Researcher: The target is a carrier domain-containing protein from Paracoccaceae, with this sequence: MNVRPAVIAALDKTSGLLDRPSLASLALSGGDFDLSELDIDSLATYEIIMQLEDEFGIDLPPASIASTTTLCDLVDVVARAVQAKP

The starting minibinder is: SKIMEFSVVKNGVELLLRATYDKEKGVFKNVQLFMFDYKDGTSKELIDDDSQKELLGRQLRKAILQTLKKHGVEDEVIVAFLDNLDLDELMKNN

Co-folded model of the target and the binder:
Amino acid sequence: MNVRPAVIAALDKTSGLLDRPSLASLALSGGDFDLSELDIDSLATYEIIMQLEDEFGIDLPPASIASTTTLCDLVDVVARAVQAKP
Amino acid sequence: SKIMEFSVVKNGVELLLRATYDKEKGVFKNVQLFMFDYKDGTSKELIDDDSQKELLGRQLRKAILQTLKKHGVEDEVIVAFLDNLDLDELMKNN
């Protein structure tokens, strides 16, 4: 299962990722970037977590998300949580 | 099942969550959320006790966030509440 599109959508909803041409290009081309380039505050982080939890029916501990640095790190955390689901 | 309370104070505002956890069903029931403003001494029940709703832990967190935003609670207060809310500990201690 490819969770990357859902992760990009959640980031875009809270940060306007796809309104930023250089980051949008990387996101849509399978590239990577440092999440610090998005102005994601703590509240936005909770919103992203809750959107992904709802979409996939999974639990995403906030600590596991807080440790991510790049788009690909976040995609990997979500993918692992989805794969751990029976 | 036991009535549980959890509160956080931030920027002169206290948010108090009260609920019952049904361990057999794995859901929270009778959820109430109160806001106390210490600067003007007012209080408000943001989520009333609605015995119809049974919420999983992630549904409860979502309901709290949506309600706090709806009532215009400061982001810093919301974050302080969510950062300190440990539903796994609440479920384990009941």

Modeller: All structures and outcomes here come from computation, not from experimental measurement.

Researcher: Is the variant with binder mutations Leu16 to Glu and Gln52 to Asp predicted to improve on the starting design?

Modeller: No, it is roughly equal, so the start remains the running best. Position 16 lies on a strand and 52 on the first helix, and neither makes steady contact with the target before or after.

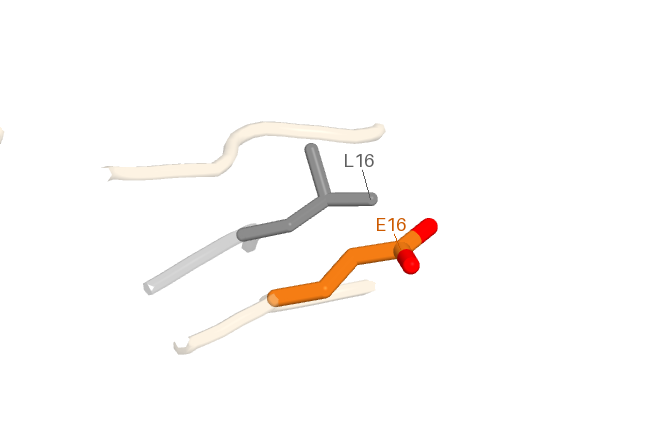
Leu16 to Glu, with no target residue near enough to draw; close-ups show old side chains in gray, new ones in orange and target residues in blue. Each close-up shows one of several predicted models, with close polar atoms joined by dashes; the text follows the consensus of the predictions, so the two can differ.

Researcher: Do Arg61 to Gln and Lys69 to Arg improve predicted binding, or are they a liability?

Modeller: They are a liability. On the binder's second helix, Arg61 forms a salt bridge with target Glu53, and Lys69 with target Glu47. The variant has no reliable docked position. Glutamine gives up the charge and arginine changes the reach, so either could be responsible.

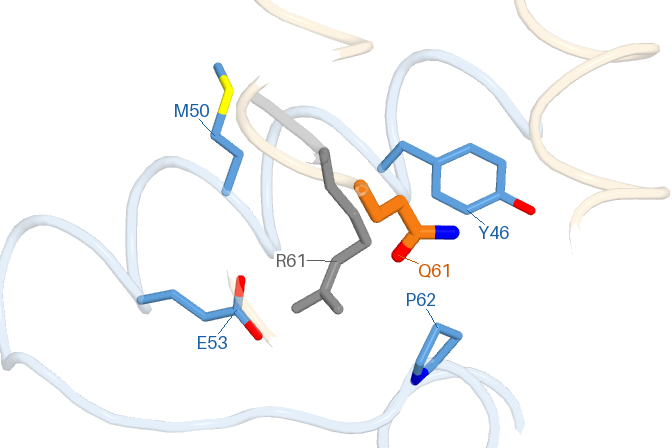
Arg61 to Gln, with target Tyr46, Met50, Glu53 and Pro62.

Researcher: How do Arg61 to Pro and Leu65 to Gln look for binding?

Modeller: Very poor; predicted binding deteriorates sharply, and the binder cannot be placed with confidence. Proline removes the bridge to target Glu53 and tends to break helices. Leu65, a turn further along, rests against target Glu47 and Met50, where a polar glutamine probably fits less well.

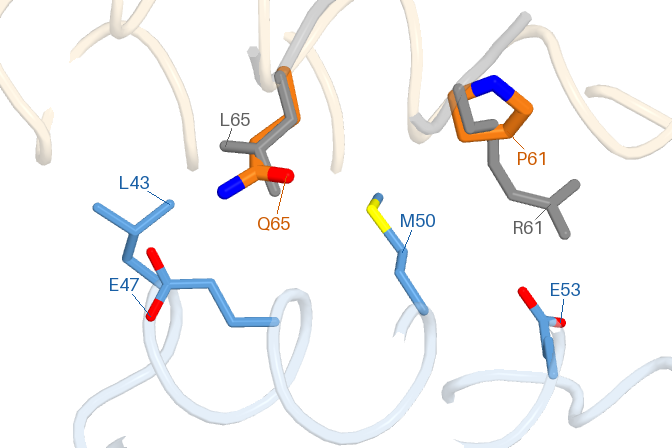
Arg61 to Pro and Leu65 to Gln, overlaid on the earlier pose, with target Leu43, Glu47, Met50 and Glu53.

Researcher: Does the variant with Arg61 to Pro and Asp83 to Lys show enhanced predicted affinity?

Modeller: No, it is greatly diminished, with no dependable pose. Besides putting proline in the helix, it replaces Asp83, which hydrogen-bonds to target Tyr46 from the third helix through both backbone and side chain. Lysine's amine cannot accept a hydrogen bond as a carboxylate does, though the proline alone might explain the loss.

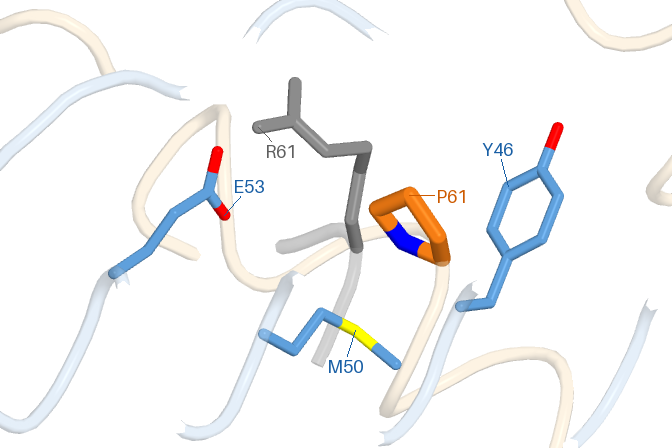
Arg61 to Pro, with target Tyr46, Met50 and Glu53.

Researcher: Are Asp75 to Arg and Asp83 to Tyr predicted to improve on the running best?

Modeller: No, they are a step backward, and the docking becomes uncertain. Asp75 lies against target Leu43, and Asp83 bonds to target Tyr46. Both short acids on the third helix become bulky residues, which may crowd this patch.

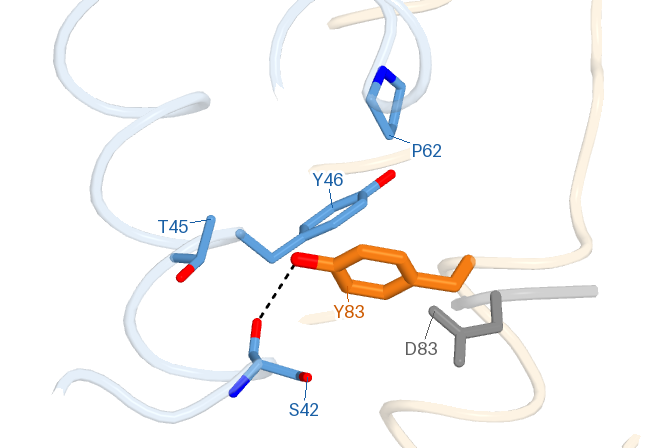
Asp83 to Tyr, with target Ser42, Thr45, Tyr46 and Pro62.

Researcher: Do Lys62 to Trp and Lys69 to Asn help or hurt?

Modeller: They hurt predicted binding, leaving no convincing pose. The lysines pair with target Asp54 and Glu47 respectively, and neither replacement is charged. Losing both bridges together, or having to fit a large indole ring, could account for it.

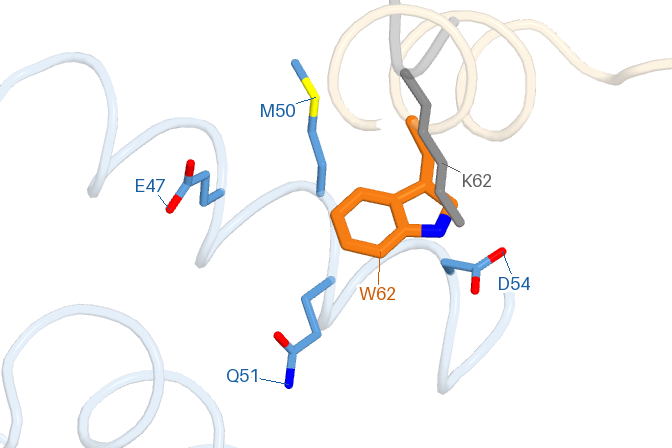
Lys62 to Trp, with target Glu47, Met50, Gln51 and Asp54.

Researcher: How do Gly57 to Lys, Gln59 to Lys and Arg61 to Lys look?

Modeller: Very promising: predicted binding improves greatly, and this becomes the running best. Positions 57 and 59 on the second helix have no steady contact beforehand. Now Lys57 bridges to target Asp59, which binder Arg58 releases, and Lys59 to target Asp54. Lys61 keeps the bridge to target Glu53 and adds packing against target Met50. Binder Ile78 also meets target Leu43, although binder Asp88 comes near the like-charged target Asp59. Extra positive charge plausibly suits this acidic surface, but no single mutation can take the credit.

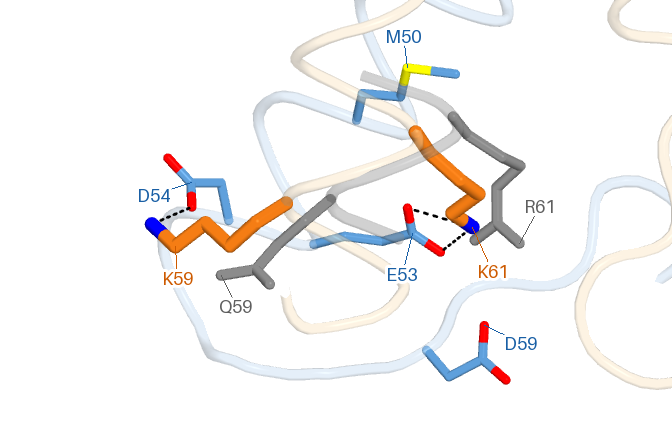
Gln59 to Lys and Arg61 to Lys, with target Met50, Glu53, Asp54 and Asp59.

Researcher: Do Lys61 to Arg, Lys62 to Arg and Leu82 to Phe enhance predicted affinity?

Modeller: No, it is comparable, so none is kept. The arginines preserve the bridges to target Glu53 and Asp54, and Arg62 also reaches target Met50 and Gln51. Phe82, on the third helix, covers target Tyr46 and Met50 as leucine does, adding a backbone hydrogen bond to that tyrosine. More contacts do not necessarily mean a better prediction.

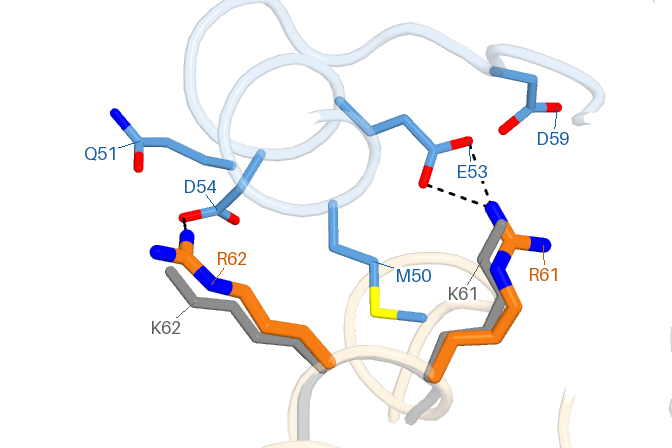
Lys61 to Arg and Lys62 to Arg, with target Met50, Gln51, Glu53, Asp54 and Asp59.

Researcher: Is the variant with Tyr38 to Phe, Arg58 to His and Leu82 to Phe predicted to be an improvement?

Modeller: Yes, and it is the new running best. Arg58 touches only target Gly57, whereas His58 nestles against target Glu53 and the loop of Gly57, Ile58 and Asp59, hydrogen-bonding to the Ile58 backbone. A compact polar ring seems suited to that spot. Phe82 again adds its backbone bond to target Tyr46, while binder loop position 38 stays out of contact. Their separate contributions are unknown.

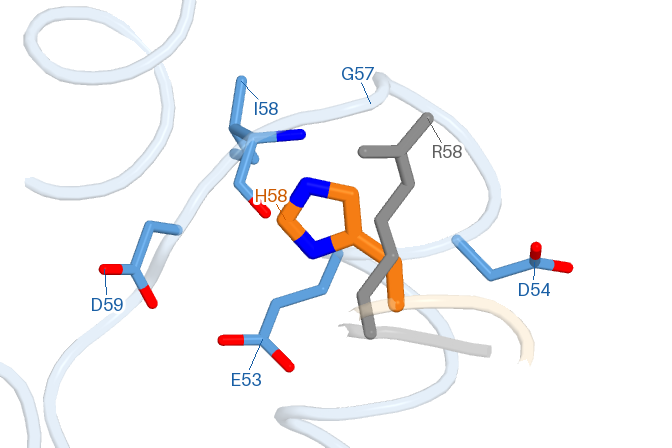
Arg58 to His, with target Glu53, Asp54, Gly57, Ile58 and Asp59.

Researcher: Are His58 to Tyr, Asp75 to Tyr and Asp83 to Val a gain or a liability?

Modeller: A severe predicted liability, with no trustworthy pose. Tyrosine may not fit where His58 bonds to the target loop, and it adds bulk at 75 beside target Leu43. Valine cannot replace the Asp83 side-chain bond to target Tyr46.

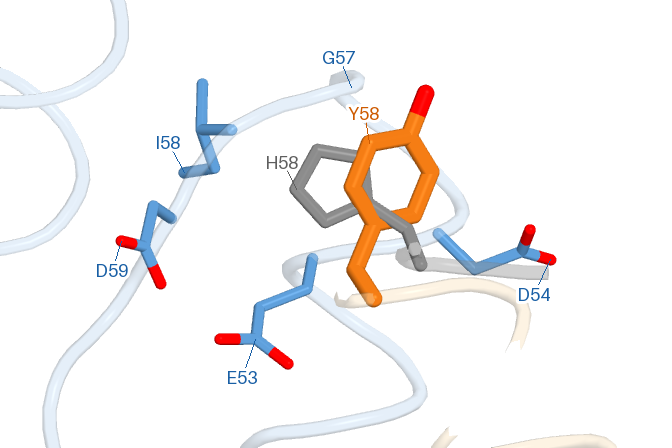
His58 to Tyr, with target Glu53, Asp54, Gly57, Ile58 and Asp59.

Researcher: How do Lys59 to His, Ile78 to Phe and Asp83 to Ile look?

Modeller: Very poor; predicted binding falls steeply and the placement is again unreliable. Histidine, mostly uncharged, is a weak substitute for the lysine bridging to target Asp54. Phenylalanine enlarges the residue against target Leu43, and Ile83 offers target Tyr46 no polar side chain. Any of these could contribute.

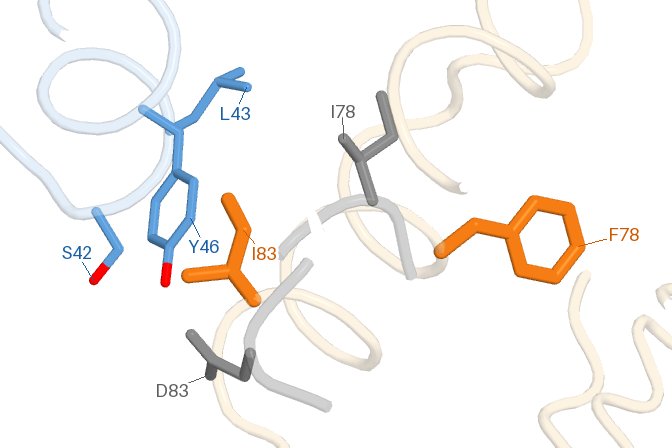
Ile78 to Phe and Asp83 to Ile, with target Ser42, Leu43 and Tyr46.

Researcher: Do Lys61 to Tyr, Asp75 to Ser and Ile78 to Met enhance predicted affinity?

Modeller: No, it is much diminished, and the binder shifts. Tyr61 lies against target Tyr46, Ile49 and Met50, but holds target Glu53 with a hydrogen bond instead of a salt bridge. Met78 keeps contact with target Leu43, while Ser75 only grazes it. Binder Lys59 takes over target Asp59 from Lys57. The new packing apparently does not make up for the disturbed charge pairing.

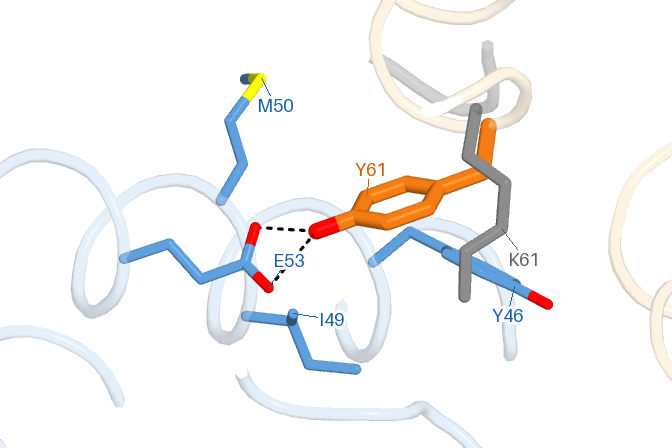
Lys61 to Tyr, with the old binder overlaid on the new pose and target Tyr46, Ile49, Met50 and Glu53.

Researcher: Are Leu65 to Trp, Lys69 to Arg and Asp88 to Pro predicted to beat the running best?

Modeller: No, they are a long step backward. Trp65 extends leucine's footprint to target Leu43 and Tyr46, but Arg69 loses the bridge to target Glu47 and merely brushes target Leu43. Perhaps the large ring displaces its neighbour. Pro88 removes the like-charge pairing with target Asp59, but may strain the fourth helix.

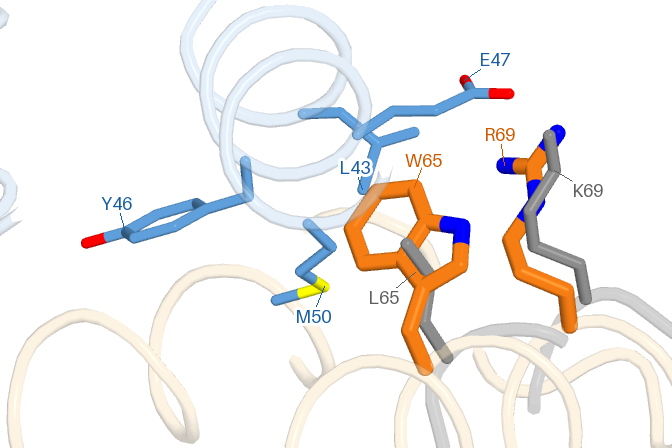
Leu65 to Trp and Lys69 to Arg, with target Leu43, Tyr46, Glu47 and Met50.

Researcher: Do His58 to Met, Lys61 to Met and Phe82 to Leu help or harm binding?

Modeller: They harm it greatly in the prediction. Met58 touches only target Glu53, giving up the loop and its hydrogen bond. Met61 still meets target Met50 but cannot form a salt bridge with target Glu53. Leu82 keeps phenylalanine's contacts, so the lost polar interactions are the likelier cause.

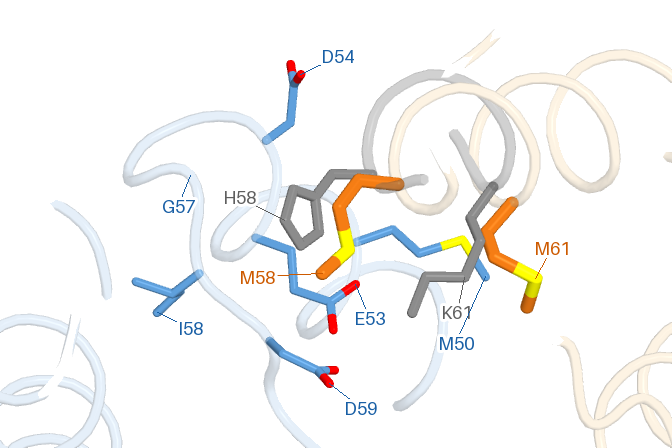
His58 to Met and Lys61 to Met, with target Met50, Glu53, Asp54, Gly57, Ile58 and Asp59.

Researcher: How do Asp37 to Asn, His58 to Arg and Lys62 to Arg look?

Modeller: Unremarkable, with predicted binding about unchanged, so the running best stands. Strand position 37 has no steady contact either way. Arg58 keeps target Glu53 and Gly57 but loses the backbone bond. Arg62 retains the bridge to target Asp54 and adds target Met50 and Gln51, though it nears the positive target Lys13. Gains and losses may cancel, but histidine at 58 is evidently not essential.

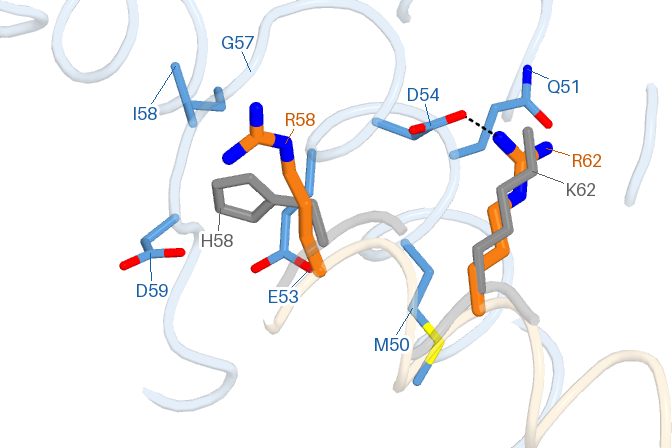
His58 to Arg and Lys62 to Arg, with target Met50, Gln51, Glu53, Asp54, Gly57, Ile58 and Asp59.

Researcher: Do Lys62 to Leu and His71 to Asn enhance predicted affinity?

Modeller: Yes, it is enhanced, making this the running best. Leu62 gives up the bridge to target Asp54 but lies against both that residue and target Met50, and binder His58 gains a hydrogen bond to target Asp59. Position 71, further along the second helix, makes no steady contact before or after. Leucine probably suits the nonpolar methionine, while binder Lys59 still supplies a charge partner for the aspartate.

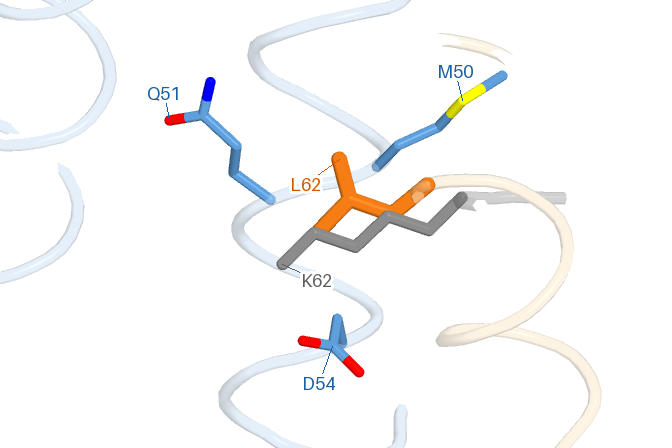
Lys62 to Leu, with target Met50, Gln51 and Asp54.

Researcher: Are Lys2 to Glu, Glu54 to Gln and Leu62 to Lys predicted to improve the binder?

Modeller: No, they are a step backward. Binder positions 2, on a strand, and 54, in a loop, stay out of contact. Lys62 regains the bridge to target Asp54 but leaves target Met50, and binder His58 loses its hydrogen bonds to target Ile58 and Asp59. That supports leucine at 62, without fully isolating its effect.

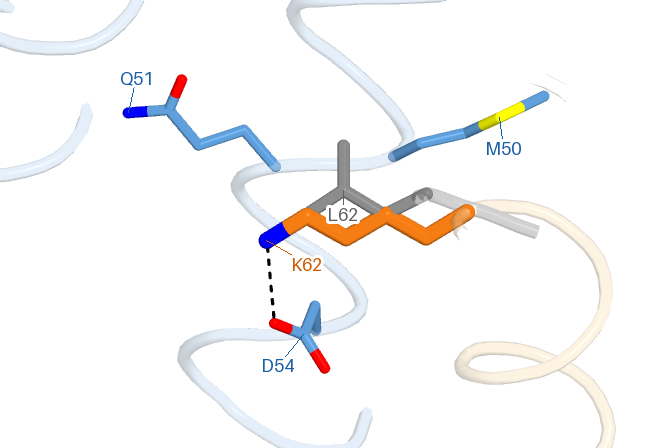
Leu62 to Lys, with target Met50, Gln51 and Asp54.

Researcher: Which design is best overall?

Modeller: The one carrying Phe38, Lys57, His58, Lys59, Lys61, Leu62, Asn71 and Phe82. Its modelled interface is confident, and it is predicted to bind far better than the start: SKIMEFSVVKNGVELLLRATYDKEKGVFKNVQLFMFDFKDGTSKELIDDDSQKELLKHKLKLAILQTLKKNGVEDEVIVAFFDNLDLDELMKNN

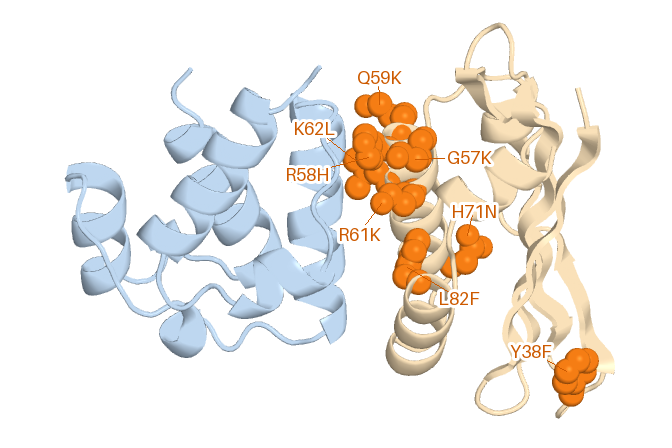
The final complex, with the target in pale blue, the binder in pale orange and side chains that differ from the start as orange spheres.

Researcher: What does this target want from a binder?

Modeller: The predictions favor positive charges around a nonpolar core. On the binder's second helix, lysines at 57, 59, 61 and 69 pair with target Asp59, Asp54, Glu53 and Glu47 respectively, and arginine is tolerated at 61. Position 58 suits a hydrogen-bonding residue beside the target loop, with histidine making the fullest contact and arginine also workable.

Leu62, Leu65 and Phe82 cover target Met50. On the third helix, Asp75, Ile78 and Val79 meet target Leu43, while Phe82 and the hydrogen-bonding Asp83 hold target Tyr46.

The predictions disfavor proline in these helices, uncharged residues at 61, replacing Lys69 or Asp83, and larger aromatic rings at 58, 62, 65, 75 or 78. Those mutations all come in combinations, so each warning is an inference rather than an isolated effect.